Side-chain replacements in an antibody Fv against a cupin domain protein

The target is a cupin domain protein: MFENDKVQVAHITLKPGEQLKKHVTPRDVLFYVLEGTGIVEIGEEKKEVGKDTLIGSPAKIPHRWYNQSAGTLTVLLLKLS

The starting Fv, with VH and VL each numbered sequentially, is: VH: QVQLVQSGAEVKKPGSSVKVSCKASGGSFTDLYMHWVRQAPGQGLEWIGRIDPDDGETNYNQKFKGRATITADKSTSTAYMELSSLRSEDTAVYYCARYGTILRGEKGYWGQGTLVTVSS VL: QIQLTQSPSSLSASVGDRVTITCSASSSVVVMYWYQQKPGKAPKAWIYYTSYLDSGVPSRFSGSGSGTDYTLTISSLQPEDFATYYCQQGGIDTFTFGGGTKVEIK

Modelled complex:
């Protein structure tokens, strides 16, 4: 995990069947899929996304991730200020 | 083209139930939540509830909890709203709706509305 | 349950005027949605997630706000903007509408 006053960089790893429950962040977030296939929910919209996909999640809009695949899902997360 | 097409107008007696349908076409049914909203004559919009058609999870306006039931049928891409124990105050146009999307860039859509008249 | 108060309840303005409609929540909300409804018609989605214009909405419309105070602004009012505008709060689980603001062109 990397952090300064402009950006926080981390990653999320979800095993098969795991999810990141719906929550809201105060900053704009970029997600980049490093490995695997997952379902991202932004607001009330779901979309299946795979490796090398960049997803914008605007500040204050709820988001959620699901791994319904048989493999590991790894997503890079950048919280922007 | 994405469309939401609702069932036709209904006239109901007090104490009965009504079930309004909303058929979606031209887009993914299970990837988006579906909302139900009503508007009494000369009045504003009132949120009834919503459903996630993928898993059937619902959320309701507390005013309608116990009387409203929202369901979805994936095989026909159709959402339903049933309102029981009808009273004259339930006379309204009932709409289904979904919001615009960021990931797909699709616009929000409303059904054409279903007039439900409750009279003795 | 969160209450939304729209202000004003109605207004008259001239073509070319800047119009601002406010929506105040009784407690902090996550995002705000806006709808346009013309007489005898179903509402149309107008602004979602506070500031995103729905497809086909003219760029003279904008949305902003946070916490309890949200606005819809028309930078230069046009004759086709005559309508009632509703705000709707949307959190994780619950949604409520404001009472509406009727915009008349005069």
């Amino acid at each position: 995990m990397f952090e300064n006053d402009k950006v926080q960089v981390a990653h999320i790893t979800l095993k098969p069947g795991e999810q990141l429950k719906k929550h809201v962040t105060p900053r704009d977030v970029l997600f980049y899929v490093l490995e695997g296939t997952g379902i991202v929910e932004i607001g009330e919209e779901k979309k299946e996304v795979g490796k090398d996909t960049l997803i914008g999640s605007p500040a204050k809009i709820p988001h959620r991730w699901y791994n319904q695949s048989a493999g590991t899902l790894t997503v890079l997360l950048l919280k922007l200020s | 083209q994405v469309q939401l097409v609702q069932s036709g107008a209904e006239v109901k007696k007090p104490g009965s139930s009504v079930k309004v349908s909303c058929k979606a076409s031209g887009g993914s049914f299970t990837d988006l939540y579906m909302h139900w909203v009503r508007q009494a004559p000369g009045q504003g919009l009132e949120w009834i509830g919503r459903i996630d058609p993928d898993d059937g999870e619902t959320n309701y306006n507390q005013k309608f909890k116990g009387r409203a039931t929202i369901t979805a049928d994936k095989s026909t891409s159709t959402a339903y709203m049933e309102l029981s124990s009808l009273r004259s105050e339930d006379t309204a146009v009932y709409y289904c709706a979904r919001y615009g999307t960021i990931l797909r860039g699709e616009k929000g859509y409303w059904g054409q509305g279903t007039l439900v008249t409750v009279s003795s | 349950q969160i209450q939304l108060t729209q202000s004003p309840s109605s207004l008259s303005a001239s073509v070319g005027d800047r119009v601002t409609i406010t929506c105040s929540a009784s407690s902090s909300v996550v995002v705000m949605y806006w709808y346009q409804q013309k007489p005898g018609k179903a509402p149309k989605a107008w602004i979602y997630y506070t500031s995103y214009l729905d497809s086909g909405v003219p760029s003279r419309f904008s949305g902003s706000g946070s916490g309890t105070d949200y606005t819809l602004t028309i930078s230069s009012l046009q004759p086709e903007d005559f309508a009632t505008y509703y705000c709707q709060q949307g959190g994780i689980d619950t949604f409520t509408f404001g009472g509406g603001t009727k915009v008349e062109i005069k």

All structures and effects described here come from computation, and none has been measured experimentally.

(1) The replacement VH D54F removes a CDR-H2 salt bridge to target Lys46. By the model, the variant is far more likely to bind, and it becomes the template for further replacements. Phe54 lies against target Ile39, Lys46, Tyr66 and Gln68, while VH Glu57 gains a salt bridge to target Arg64. Covering this patch with a ring appears to outweigh the lost charge pair.

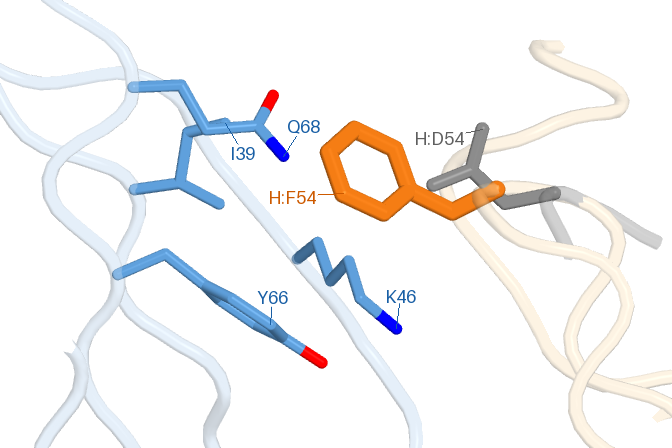
VH D54F, with the old side chain gray, the new one orange, and target Ile39, Lys46, Tyr66 and Gln68 blue. Dashes in these pictures mark polar contacts in a single prediction; the text goes by what most predictions agree on, which may be fewer bonds.

(2) VH H35Y alters a CDR-H1 histidine that touches and hydrogen-bonds to target Glu44. Predicted binding becomes far less likely, and no reliable complex emerges. Tyrosine is probably too large for this site.

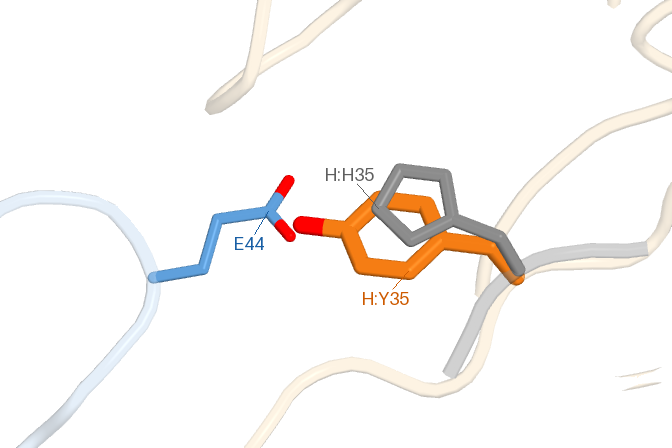
VH H35Y overlaid on the template's pose, with target Glu44.

(3) In CDR-H3, VH L103N replaces a leucine that contacts target Ile42 and Glu45 and bonds to the latter through its backbone. The model finds this variant much less likely to bind and cannot place it with confidence. A polar amide presumably suits Ile42 poorly.

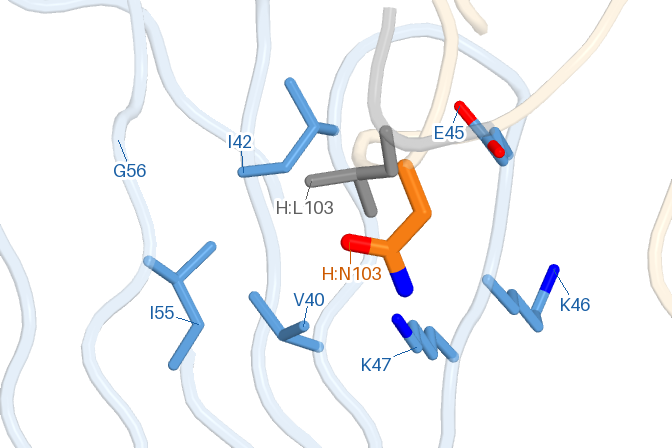
VH L103N overlaid on the template's pose, near target Ile42, Glu45 and Ile55.

(4) VH F54L exchanges the ring covering target Ile39, Lys46, Tyr66 and Gln68 for a branched chain. The variant is computed to be less likely to bind. Leucine reaches only Lys46, suggesting that hydrophobicity without breadth is insufficient.

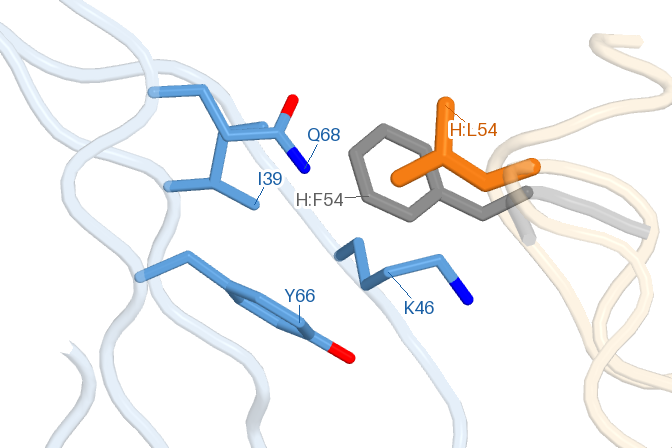
VH F54L beside target Ile39, Lys46, Tyr66 and Gln68.

(5) VH R104P removes a CDR-H3 arginine that holds target Glu45 by packing, a salt bridge and a backbone hydrogen bond, and also bonds to the backbone of target Lys46. Binding is far less likely in the model, which yields no dependable arrangement. Proline lacks both the charge and the backbone NH, so either loss could be responsible.

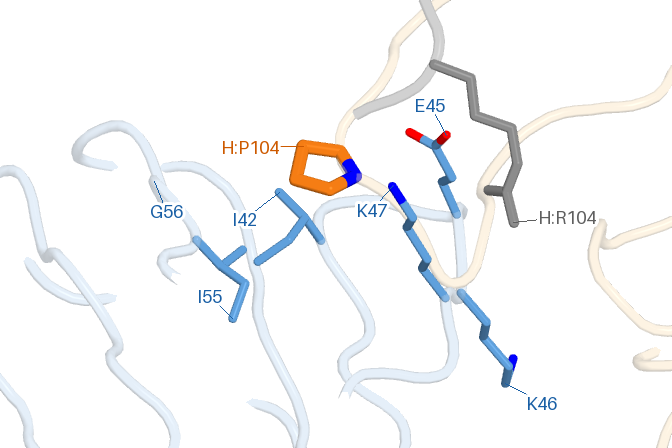
VH R104P overlaid on the template's pose, near target Glu45, Lys46 and Lys47.

(6) VH F54S puts a small hydroxyl side chain where the ring meets target Ile39, Lys46, Tyr66 and Gln68. The predicted likelihood of binding falls. Serine hydrogen-bonds to Lys46, which apparently cannot repay the lost packing.

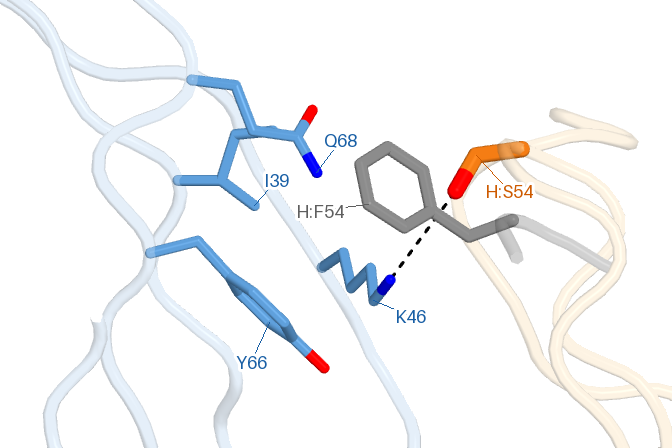
VH F54S beside target Ile39, Lys46, Tyr66 and Gln68.

(7) VH I102L changes a CDR-H3 residue that rests on target Pro58 and bonds through its backbone to target Glu45. By the model, the variant is far less likely to bind. Its placement is uncertain, but since the two residues are isomers, side-chain branching probably matters here.

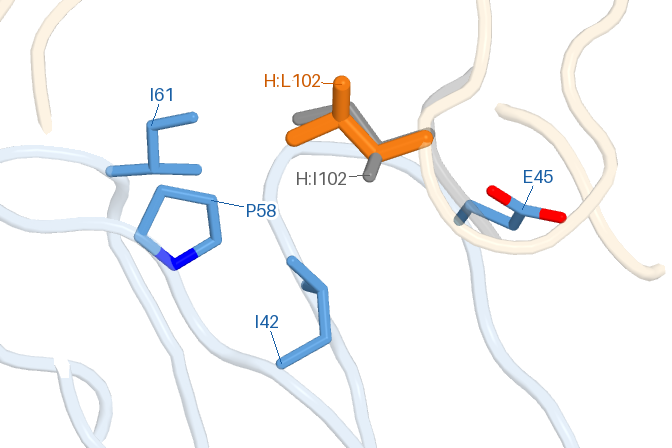
VH I102L near target Ile42, Glu45, Pro58 and Ile61.

(8) This variant combines VH D31G and F54N. Asp31 in CDR-H1 touches target Lys46 and shares a backbone hydrogen bond with it, while Phe54 covers the patch around target Tyr66. The pair is predicted to be less likely to bind. Gly31 keeps the backbone bond, Asn54 makes no lasting contact, and the links from VH Tyr33 to target Lys22 and VH Glu57 to target Arg64 disappear. Losing the ring plausibly contributes, although neither replacement is isolated.

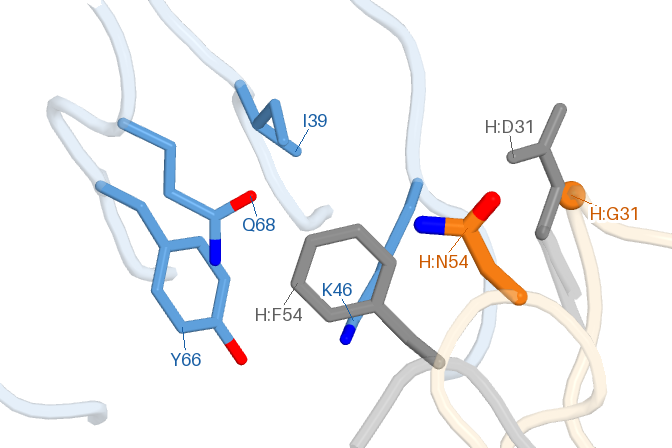
VH D31G and F54N with target Ile39, Lys46, Tyr66 and Gln68.

(9) VH Y33R replaces a CDR-H1 tyrosine that hydrogen-bonds to target Lys22, Glu41 and Arg64 and meets target Glu44 through packing and a backbone bond. The model rates binding as less likely. Arg33 retains the Glu44 contacts and pairs with Glu41, but sits near target Lys22, Lys46 and Arg64, where repulsion probably outweighs the new salt bridge.

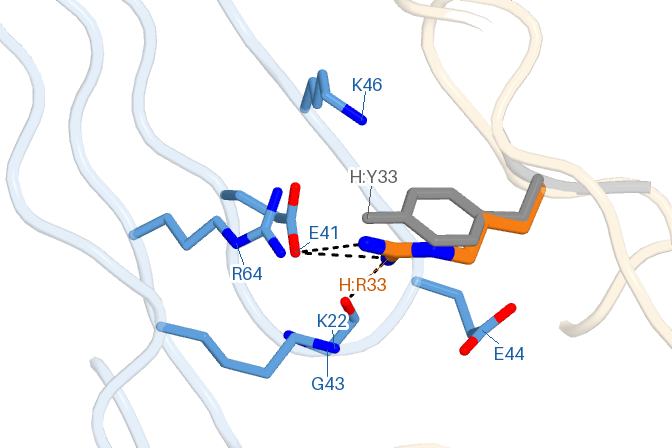
VH Y33R among target Lys22, Glu41, Glu44, Lys46 and Arg64.

(10) VH L32Y enlarges a CDR-H1 residue lying against target Glu45. The variant is more likely to bind, by the model, and becomes the template. Tyr32 still touches Glu45, while VH Ile102, Leu103 and Arg104 gain contacts with target Ile61, Ile55 and Lys47, respectively, and Arg104 ceases to pack against Glu45. The ring may act indirectly by settling CDR-H3.

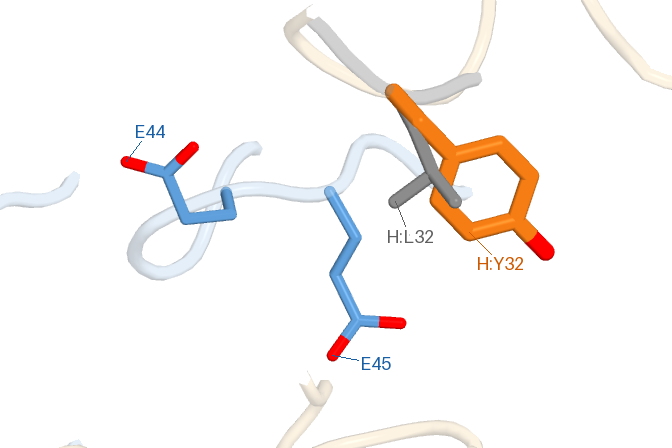
VH L32Y beside target Glu44 and Glu45.

(11) VH I102D introduces a charge where isoleucine touches target Pro58 and Ile61 and makes a backbone bond to target Glu45. Modelled binding is much less likely, with no convincing complex. A carboxylate is presumably ill suited to nonpolar neighbours and a nearby glutamate.

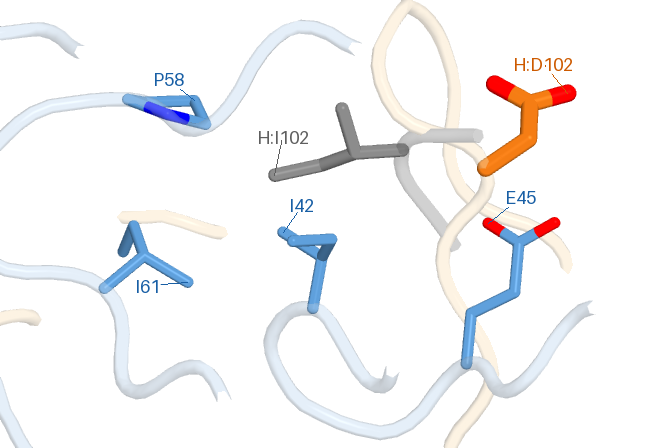
VH I102D near target Ile42, Glu45, Pro58 and Ile61.

(12) In CDR-L3, VL G91W replaces a glycine that only grazes target Pro62. The variant is far less likely to bind in the prediction. Trp91 contacts target Lys22 and Pro62, but VH Arg50 and Glu57 lose their salt bridges to target Glu44 and Arg64. The added bulk may shift the target against VH.

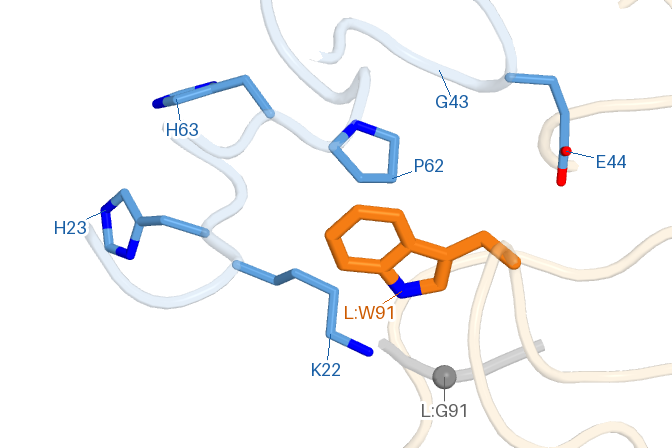
VL G91W, with the template overlaid on the variant's pose, near target Lys22, Glu44 and Pro62.

(13) VH T30W alters a CDR-H1 residue in marginal contact with target Lys46. The computed likelihood of binding drops sharply. Trp30 finds no stable partner; VH Asp52 gains a salt bridge to target Arg64, while VL Asp93 loses one to target Lys22 and VH Leu103 leaves target Ile55. These shifts do not readily explain so large an effect.

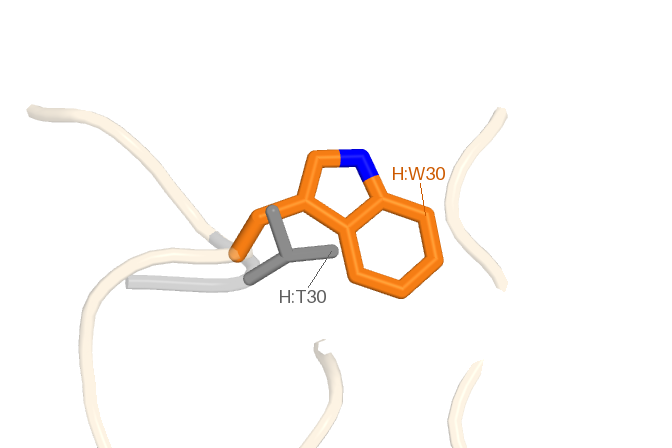
VH T30W, with no target residue near enough to be drawn.

(14) VH F54I, at the patch around target Tyr66, accompanies VL I92L, at a CDR-L3 position touching target Lys22 and Val24. Together they make binding far less likely, by the model. Ile54 keeps target Ile39 and Lys46 but loses Tyr66 and Gln68. Leu92 trades Val24 for target His23 and adds a backbone bond to Lys22. Reduced coverage at VH position 54 may contribute, but the two effects cannot be separated.

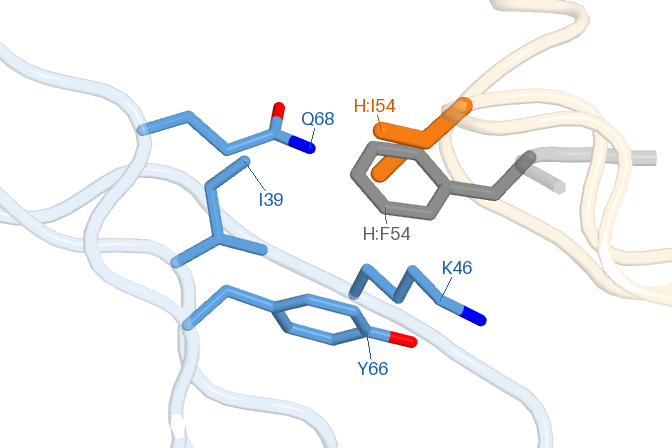
VH F54I beside target Ile39, Lys46, Tyr66 and Gln68.

(15) VH T101R lengthens a CDR-H3 residue that abuts target Glu45. The model judges the variant much less likely to bind and gives no trustworthy structure. Although the charges are complementary, there may be no room for arginine.

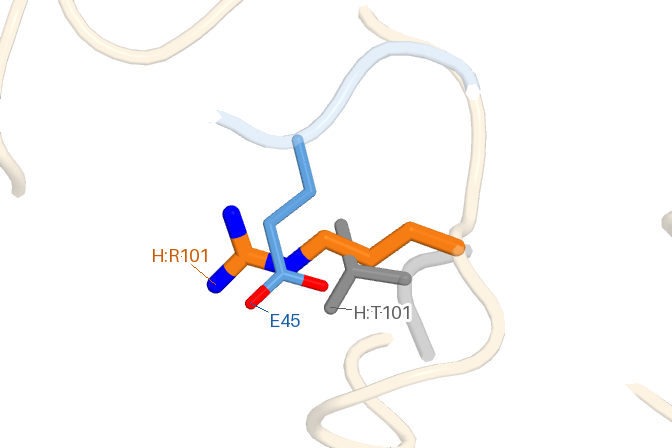
VH T101R beside target Glu45.

(16) In CDR-L1, VL V31E replaces a valine that scarcely reaches target Lys60. Binding is predicted to be far less likely. Glu31 lies against target Pro62 without pairing with Lys60, and VL Asp93 loses its salt bridge to target Lys22, although VH Asp52 gains one to target Arg64. An unpaired charge at the interface may be the cost.

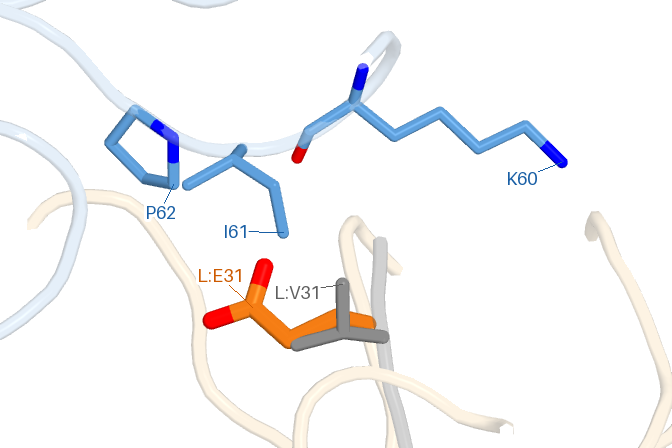
VL V31E near target Lys60, Ile61 and Pro62.

(17) VH Y99P changes a CDR-H3 residue touching target Glu44, and VL V30L a CDR-L1 residue touching target Val24 and Lys60. By the model, this variant is more likely to bind, and both replacements are kept. Pro99 retains Glu44, and Leu30 only Val24. VH Asp52 gains a salt bridge to target Arg64 and VH Arg104 again packs against target Glu45, though VH Glu106 now approaches that like charge. Proline may stiffen the loop, but neither replacement can be credited alone.

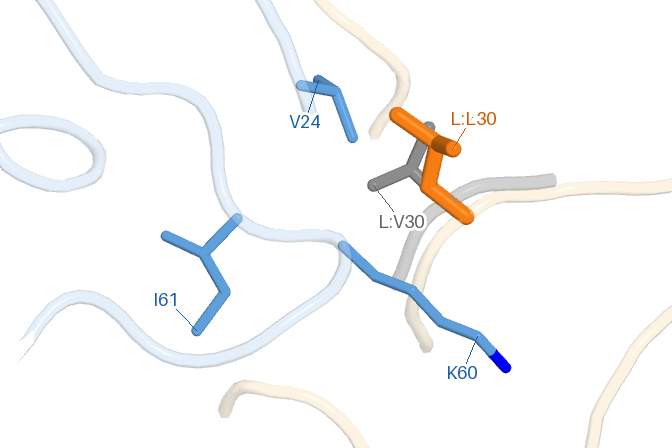
VL V30L near target Val24, Lys60 and Ile61.

The best design carries VH L32Y, D54F and Y99P with VL V30L, and is predicted to be far more likely to bind than the starting Fv: VH: QVQLVQSGAEVKKPGSSVKVSCKASGGSFTDYYMHWVRQAPGQGLEWIGRIDPFDGETNYNQKFKGRATITADKSTSTAYMELSSLRSEDTAVYYCARPGTILRGEKGYWGQGTLVTVSS VL: QIQLTQSPSSLSASVGDRVTITCSASSSVLVMYWYQQKPGKAPKAWIYYTSYLDSGVPSRFSGSGSGTDYTLTISSLQPEDFATYYCQQGGIDTFTFGGGTKVEIK

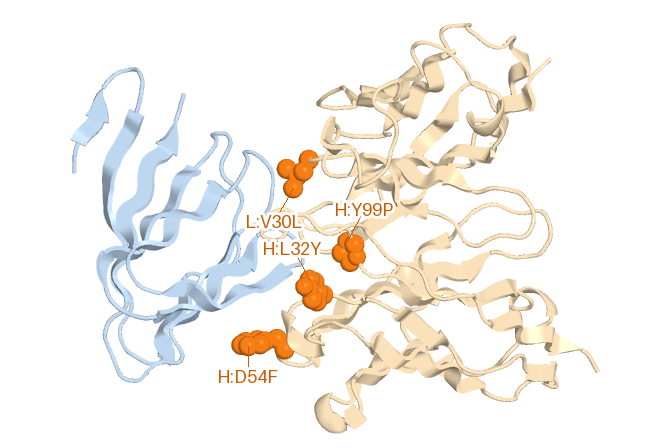
The final complex, with the target pale blue, the binder pale orange, and side chains that differ from the start as orange spheres.

The predictions favor a binder centred on target Glu44 and Glu45. VH His35 and Arg50 supply polar partners for Glu44, while the backbone of VH residues 102 to 104 and the charge of Arg104 hold Glu45. That loop is best served by compact Thr101, β-branched Ile102 and nonpolar Leu103. Aromatic side chains are preferred at three VH positions: phenylalanine at 54 across target Ile39, Lys46, Tyr66 and Gln68, tyrosine at 32 beside Glu45, and a neutral, hydrogen-bonding tyrosine at 33 among mixed charges. VH Pro99 and VL Leu30 are supported only as a pair.

The predictions disfavor added bulk at VH positions 30, 35 and 101 or VL position 91, smaller side chains at VH 54, and proline at VH 104. They also disfavor positive charge at VH 33, polar replacements at VH 102 and 103, and an acid at VL 31.